The target is an RRM domain-containing protein from Trypanosoma.

Target sequence: MSNRVCIRCPNSVSDEQALLRICSSFGDITDFSLLNSTSGSTTECAFQVEYEEAEDAVAAAGNMNGMEFDGSHLRVFVMRTGK

Starting nanobody, numbered sequentially along the chain: QVQLVESGGGLVQPGGSLRLSCAASGITISDAAMGWYRQAPGKQRELVARSFIRRGPSYADSVKGRFTISRDNDKSTVYLQMNSLKPEDTAVYYCNILKIDRSSGSYIDSWGQGTQVTVSS

The two are predicted to dock like this:
């Protein structure tokens, strides 16, 4: 069961710490990777978030998918095993 | 308008106790994540305790067993009970609220002004 979440951000993210706080509201985070936050992309993950518990990854994706952030809507989903 | 007001800080001797309060106005906290952070001079703000909607609370390793976060949803207040205080706990303590509004697709991420805790002999 995957405990990792992909966040795609259409716009460049200006406040990465706010996004991290939002992610952390669902549970303890073991890793927060900034992959493509400066370019704004609908096809690549801007961030990957790893939760201690897989249930929290599911909750984060369910609550954050479609959420408005920085003037656009996030695409958030649980990543599949095997990258 | 969301406002968070921390109180209960002060000067205390090592081994002492303090209870911090964070009163929220303009928002219901029952469906929000609440947290306590602290920042010592020259250091980054760090998470101390988090009260989640769906899970029991979590704590930084440095405070586990000594600090307890709790909330009173009817009073829109979150608390931090700090026992066995050490000089290393000296910091400004900040309350944070995070609430996602699924119906509008927006979120709230608000901070209080902070309350000073000083642990010194």
């Amino acid at each position: 069961m995957s405990n990792r979440v992909c966040i795609r951000c259409p716009n460049s993210v200006s406040d990465e710490q706010a996004l991290l706080r939002i992610c952390s509201s669902f549970g303890d985070i073991t890793d927060f990777s900034l992959l493509n936050s400066t370019s704004g992309s609908t096809t690549e993950c801007a961030f990957q978030v790893e939760y201690e518990e897989a249930e929290d990854a599911v909750a984060a994706a369910g609550n954050m998918n479609g959420m408005e952030f920085d003037g656009s809507h996030l695409r958030v989903f649980v990543m599949r095993t095997g990258k | 308008q969301v406002q968070l007001v921390e109180s209960g800080g002060g000067l205390v001797q090592p081994g002492g106790s303090l209870r911090l309060s964070c009163a929220a106005s303009g928002i219901t906290i029952s469906d929000a994540a609440m947290g306590w952070y602290r920042q010592a001079p020259g250091k980054q703000r760090e998470l101390v305790a988090r009260s989640f909607i769906r899970r029991g609370p979590s704590y930084a390793d440095s405070v586990k067993g000594r600090f307890t976060i709790s909330r009173d949803n009817d009073k829109s207040t979150v608390y931090l009970q700090m026992n066995s205080l050490k000089p290393e706990d000296t910091a400004v303590y900040y309350c944070n609220i995070l609430k996602i509004d699924r119906s509008s697709g927006s979120y709230i991420d608000s901070w209080g002004q902070g309350t000073q805790v000083t642990v010194s002999s």

All structures and outcomes here are computed rather than measured, with the effect of each edit inferred from the predicted interface.

## Design 1: Tyr107Phe

The binder's Tyr107, in CDR3, rests against the target's Ile22, Met67 and Phe69. Does Tyr107Phe hurt predicted binding? Yes, it does, and the starting sequence remains the working design. The variant has no reliable placement on the target. Only a hydroxyl is removed, and the tyrosine's contacts do not explain why that matters.

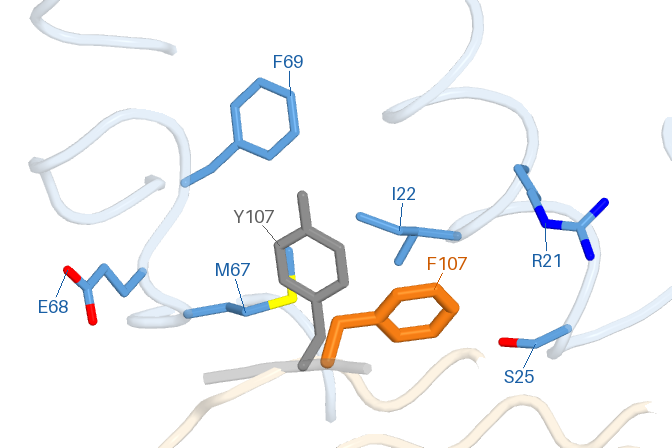
Tyr107Phe near the target's Ile22, Met67 and Phe69, with the old side chain gray, the new one orange and target residues blue. These views use one predicted model apiece and draw its polar contacts as dashes; a bond that most other predictions lack is treated as absent in the text.

## Design 2: Ser58Lys

In the binder's CDR2, Ser58 hydrogen-bonds to the target's Asp28. Does Ser58Lys improve predicted binding? No, it makes it worse, and serine stays. The modelled complex becomes uncertain. Lysine complements aspartate in charge, but here that may not repay the loss of a short hydrogen bond.

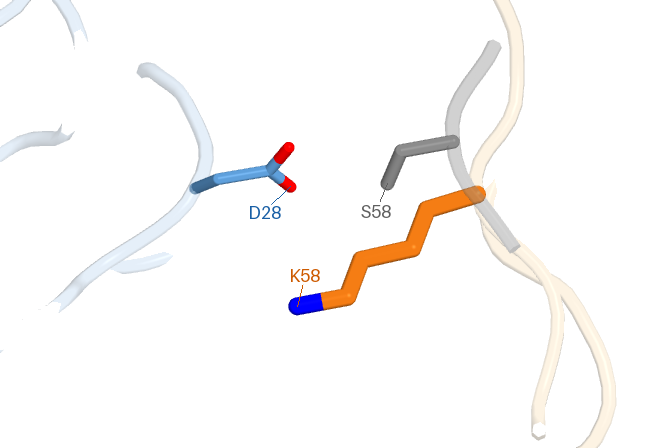
Ser58Lys beside the target's Asp28.

## Design 3: Arg54His

The binder's Arg54, also in CDR2, only grazes the target's Ala59. Does the Arg54His variant lose or gain predicted affinity? It gains a great deal and becomes the working design.

Histidine hydrogen-bonds to the target's Asp56 and the backbone of Phe26, and lies against Phe26, Glu55, Asp56 and Ala59. A compact ring with polar nitrogens probably suits this partly aromatic, partly acidic site. Elsewhere, the binder's Tyr107 picks up the target's Ala18 and Arg21, while the binder's Arg55 loses a salt bridge.

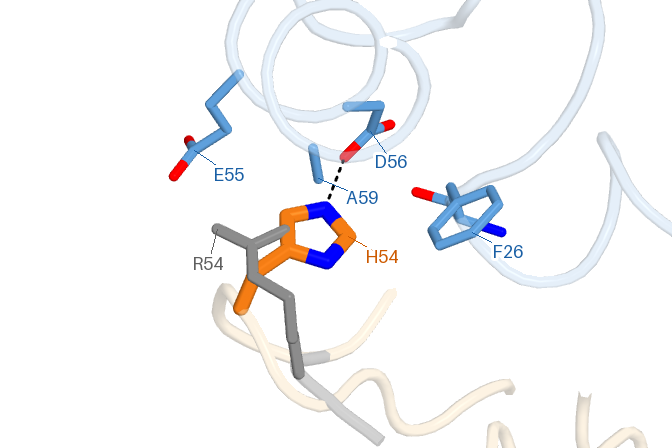
Arg54His among the target's Phe26, Glu55, Asp56 and Ala59.

## Design 4: Phe52Leu and Gly105Tyr

The binder's Phe52, in CDR2, touches the target's Phe26 and Gly27. Its Gly105, in CDR3, shares a backbone-to-backbone hydrogen bond with the target's Glu68. Does predicted binding rise after Phe52Leu and Gly105Tyr? Yes, it rises, and both edits join the working design.

Leucine sits against the target's Ser25 and Gly27, while tyrosine keeps the backbone bond and covers the target's Gly66. The binder's Arg55 regains its salt bridge to the target's Glu55, though the binder's His54 lets go of the target's Phe26. The added packing may help, but this design cannot divide the credit between the edits.

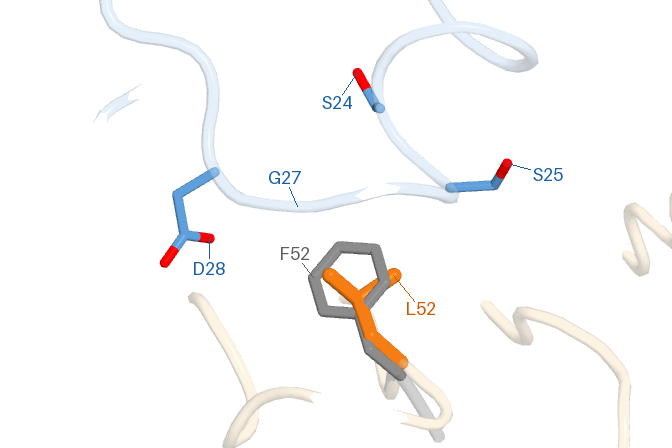
Phe52Leu near the target's Ser25 and Gly27, with the old binder laid onto the new pose.

## Design 5: Leu98Glu and Asp109Gly

In the binder's CDR3, Leu98 leans on the target's Arg21 and Ile22, and Asp109 forms a salt bridge with that same arginine. Are Leu98Glu and Asp109Gly together expected to enhance or reduce affinity? They are expected to reduce it, so neither is kept.

Glutamate takes over the salt bridge but misses the target's Ile22, and glycine makes no lasting contact. Relocating the charge seems to preserve the ion pair at the cost of hydrophobic packing.

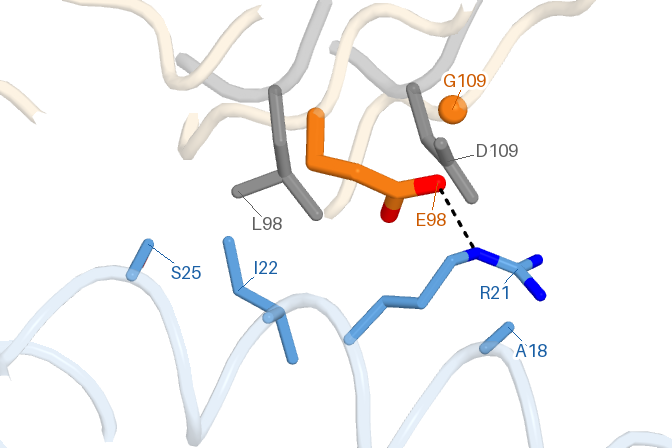
Leu98Glu and Asp109Gly around the target's Arg21 and Ile22.

## Design 6: Asn96His

The binder's Asn96, at the base of CDR3, hardly reaches the target's Arg21. Does Asn96His hurt predicted binding? Yes, and the edit is dropped. Histidine does settle against the arginine, so the contacts leave the decline unexplained.

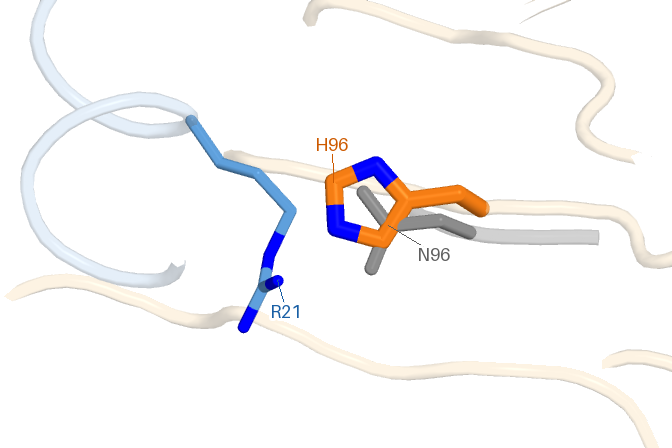
Asn96His next to the target's Arg21.

## Design 7: Asn96Trp

Asn96Trp puts a larger ring in place of the same binder asparagine, at the fringe of the target's Arg21. Does it improve predicted binding? No, it is roughly neutral, and asparagine stays. Tryptophan also lies against the arginine. Since neither ring helps, extra contact here appears to be worth little.

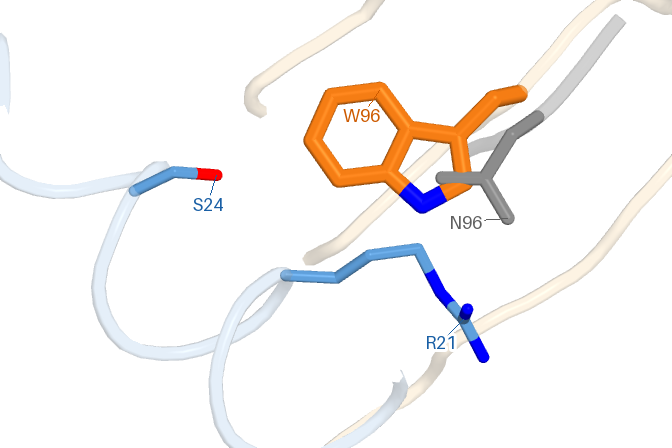
Asn96Trp near the target's Arg21 and Ser24.

## Design 8: Ile100Phe and Tyr105Met

The binder's Ile100, in CDR3, meets the target's Phe26, while its Tyr105 covers the target's Gly66 and bonds to Glu68 through the backbone. With Ile100Phe and Tyr105Met, is predicted affinity lost or gained? Much is lost, and both edits are discarded.

No dependable arrangement of the complex emerges. Phenylalanine may crowd its site, or methionine may replace a flat ring poorly, but the two effects cannot be separated.

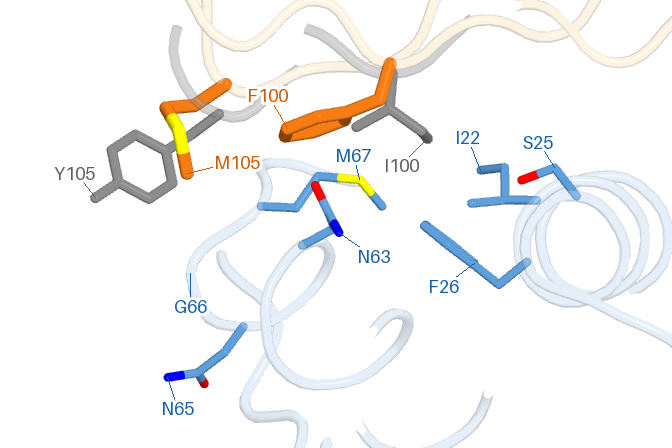
Ile100Phe and Tyr105Met near the target's Phe26, Gly66 and Met67.

## Design 9: Arg55Tyr and Asp109Gln

The binder's Arg55, in CDR2, touches the target's Glu53 and forms salt bridges with its Glu55 and Asp56. The binder's Asp109 pairs with the target's Arg21. Does predicted binding rise after Arg55Tyr and Asp109Gln? No, it falls steeply, and the working design stands.

The binder no longer has a well-defined position on the target. Both replacements are uncharged, so losing salt bridges at two separate sites is a likely cause, though their shares are unknown.

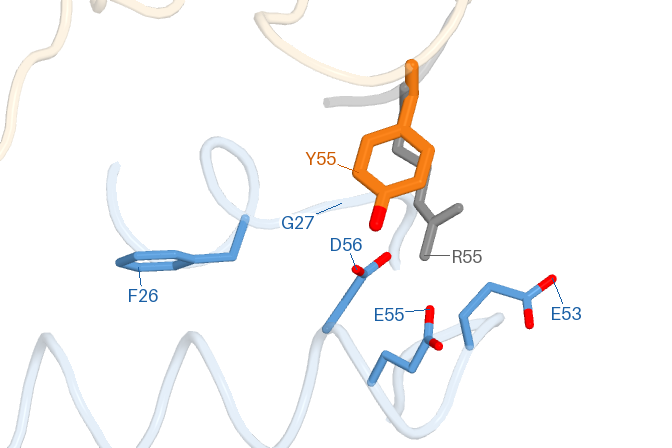
Arg55Tyr near the target's Glu53, Glu55 and Asp56, with the variant laid onto the earlier design's pose.

## Design 10: Ala33Val

In the binder's CDR1, Ala33 sits against the target's Ser25. Is Ala33Val expected to enhance or reduce affinity? It is expected to reduce it, so alanine stays.

Valine keeps that contact, and the binder's Arg50 gains a hydrogen bond to the target's Ser24. However, the binder's Leu52 comes away from the target's Ser25 and Gly27, and the binder's Arg55 from the target's Glu53. The branched side chain may be nudging CDR2 out of place.

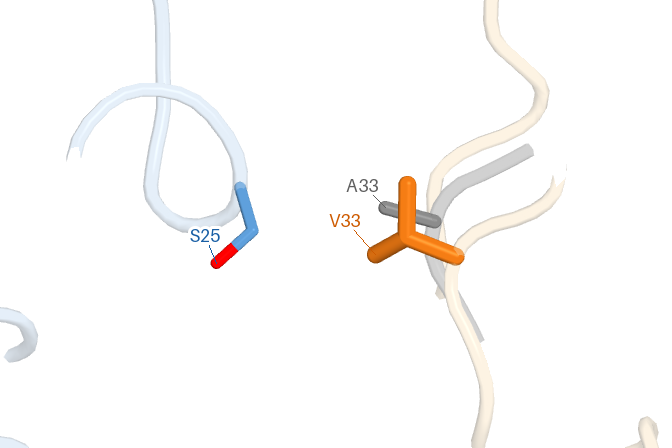
Ala33Val against the target's Ser25.

## Design 11: Tyr105Gly

Tyr105Gly restores the binder's original glycine, removing the ring that lies over the target's Gly66 beside the backbone bond to Glu68. Does it hurt predicted binding? Yes, badly, and tyrosine is retained.

The backbone bond survives, but the packing is gone. The target's glycine has no side chain, which probably leaves a flat surface for a ring to cover. This suggests that tyrosine drives much of the gain in design 4.

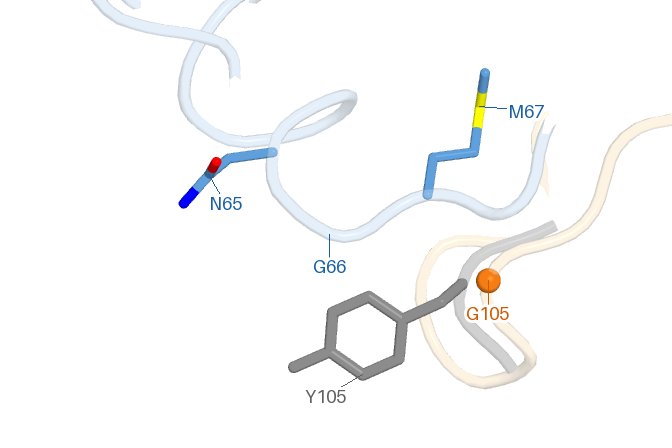
Tyr105Gly near the target's Asn65, Gly66 and Met67.

## Design 12: Leu52Ser

The binder's Leu52 spans the target's Ser25 and Gly27. Does Leu52Ser improve predicted binding? No, it weakens it, and leucine stays. Serine reaches only the target's Ser25, so it is probably too small to cover this patch.

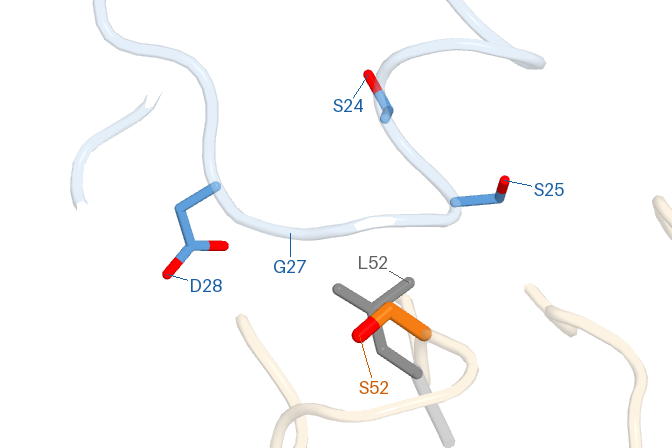
Leu52Ser beside the target's Ser25 and Gly27.

## Design 13: Arg55Glu and Arg102Gly

The binder's Arg55 pairs with the target's Glu55 and Asp56, and its Arg102, in CDR3, rests on the target's Asn63. Does a variant with Arg55Glu and Arg102Gly lose or gain predicted affinity? It loses heavily and is set aside.

The new glutamate lies near the target's Asp28 and Asp56, and glycine holds no stable contact. Turning attraction into repulsion is a plausible cause, although the loss of the binder's Arg102 may contribute.

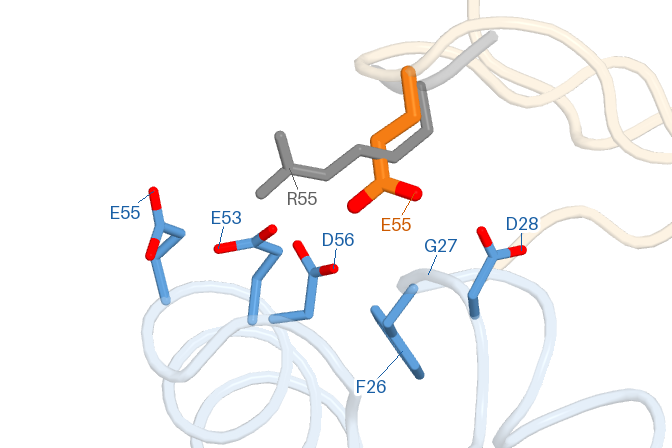
Arg55Glu facing the target's Asp28, Glu53, Glu55 and Asp56.

## Design 14: Arg55Lys

Arg55Lys again replaces the binder arginine that engages the target's Glu53, Glu55 and Asp56. Does predicted binding rise? No, it stays about level, and arginine remains.

Lysine keeps only the contact and salt bridge with the target's Asp56, while the binder's Arg50 adds hydrogen bonds to the target's Ser24 and the backbone of Arg21. Positive charge seems to matter more here than which side chain supplies it.

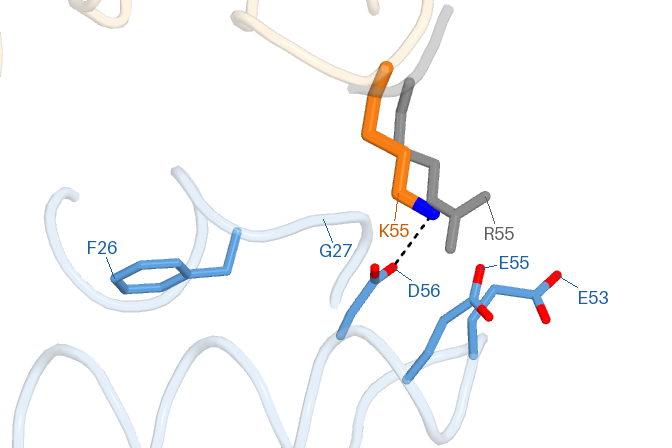
Arg55Lys near the target's Glu53, Glu55 and Asp56.

## Design 15: Leu98Glu

The binder's Leu98, which touches the target's Arg21 and Ile22, now changes on its own. Is Leu98Glu expected to enhance or reduce affinity? It is expected to reduce it sharply, so leucine is kept.

The complex cannot be modelled with any certainty. As in design 5, a hydrophobic side chain is lost. This time the binder's Asp109 is still present, and two acids crowding one target arginine may explain the larger drop.

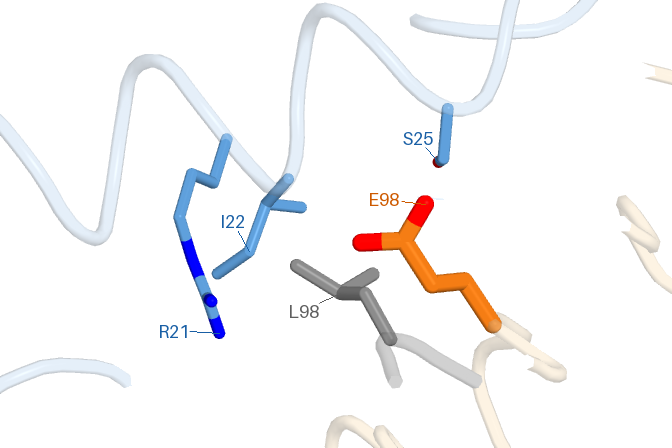
Leu98Glu near the target's Arg21, Ile22 and Ser25.

## Design 16: Ser106Asp

The binder's Ser106, in CDR3, just brushes the target's Met67. Does Ser106Asp hurt predicted binding? Yes, and serine stays. Aspartate ends up near the target's Glu68, where the two negative charges probably repel each other.

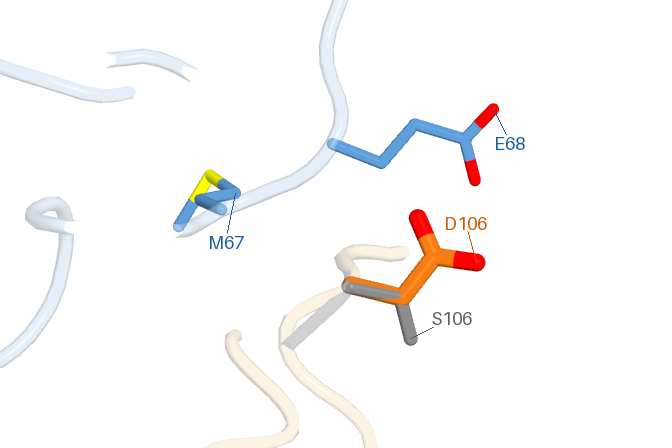
Ser106Asp beside the target's Met67 and Glu68.

## Design 17: Ser58Lys

In the working design, the binder's Ser58 makes only glancing contact with the target's Asp28. Does Ser58Lys improve predicted binding in this setting? Yes, and lysine joins the working design.

Lysine scarcely touches the aspartate either, so direct contact does not explain the gain. The binder's His54, however, recovers its packing on the target's Phe26 and its hydrogen bonds to that residue's backbone and to Asp56. The contrast with design 2 may arise because serine no longer has a hydrogen bond to lose.

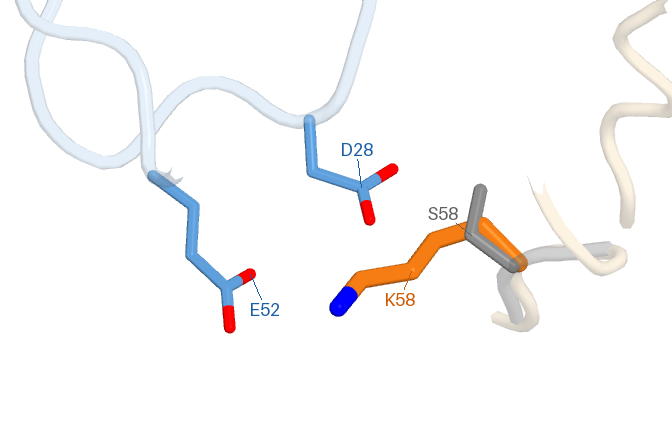
Ser58Lys near the target's Asp28 and Glu52.

## Design 18: His54Arg and Tyr105Gly

The binder's His54 engages the target's Phe26 and Asp56, and its Tyr105 covers the target's Gly66 and bonds to the backbone of Glu68. Do His54Arg and Tyr105Gly together lose or gain predicted affinity? They lose it, and neither is adopted.

Arginine keeps the contacts with the target's Phe26, touches Ala59 and forms a salt bridge with Asp56. The binder's Lys58 also pairs with the target's Asp28. Glycine keeps only its backbone bond. Given design 11, the missing ring could account for the decline, so arginine's own effect here is unclear.

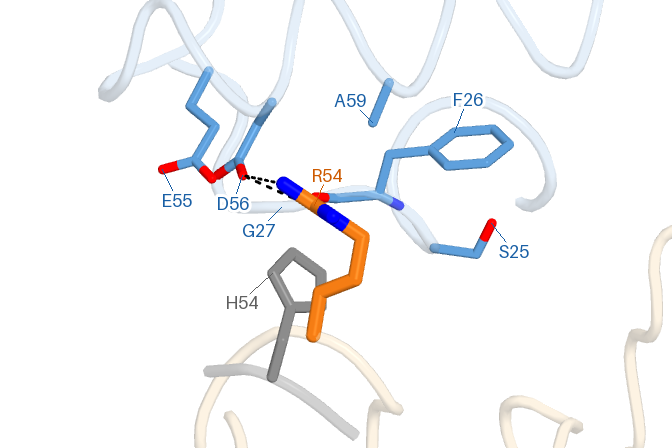
His54Arg among the target's Phe26, Glu55, Asp56 and Ala59.

## Design 19: Asn96Trp

With Lys58 now in the binder, its Asn96 still sits at the edge of the target's Arg21. Does predicted binding rise after Asn96Trp? No, it stays essentially flat, and asparagine remains. Tryptophan again rests on the arginine, while the binder's Ile100 loses touch with the target's Met67, which may offset any benefit.

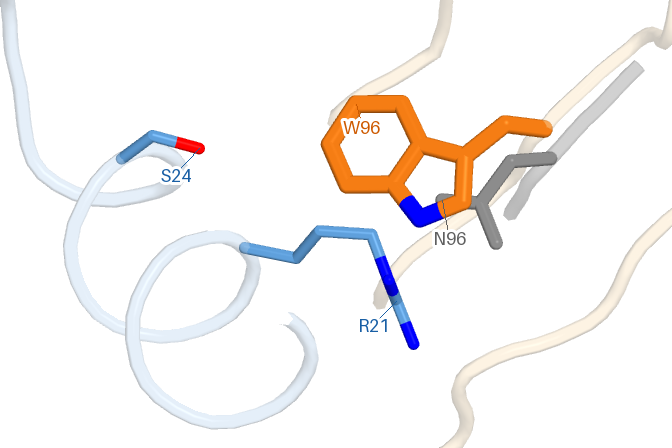
Asn96Trp beside the target's Arg21 and Ser24.

## What the target asks of a binder

The best overall is design 17, carrying Phe52Leu, Arg54His, Ser58Lys and Gly105Tyr. Its interface is modelled with confidence, and it is predicted to bind far better than the starting nanobody.

Final sequence: QVQLVESGGGLVQPGGSLRLSCAASGITISDAAMGWYRQAPGKQRELVARSLIHRGPKYADSVKGRFTISRDNDKSTVYLQMNSLKPEDTAVYYCNILKIDRSSYSYIDSWGQGTQVTVSS

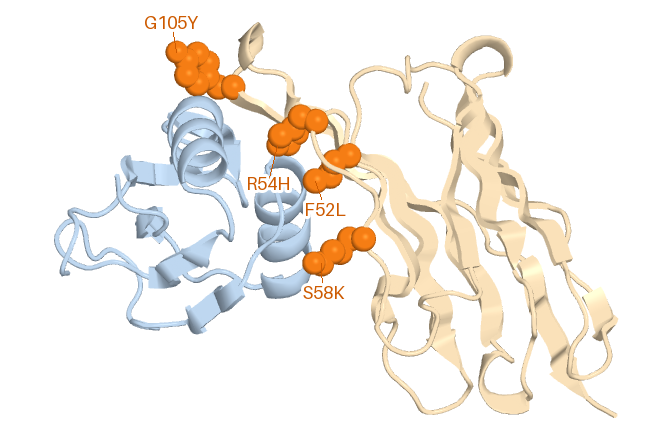
The final complex, with the target pale blue, the binder pale orange and the side chains that differ from the start as orange spheres.

Around the target's Phe26 and its acidic Glu55 and Asp56, the predictions favor histidine at binder position 54 and a positive side chain, arginine or lysine, at 55. Lysine at binder position 58 is favored only once the other edits are in place. By the target's Ser25 and Gly27, the binder fares better with a small alanine at 33 and with leucine rather than serine at 52.

Along the target's Ile22, Gly66, Met67 and Phe69, the predictions favor hydrophobic and aromatic cover from the binder's Leu98, Tyr105 and Tyr107. The binder's Ile100, Arg102 and Asp109, the last paired with the target's Arg21, also belong to this interface, though none is changed alone.

The predictions argue against acids at binder positions 98 and 106, and probably at 55, as well as against losing the ring at 105 or the hydroxyl at 107. A ring at binder position 96 adds contact with the target's Arg21 but brings no predicted gain.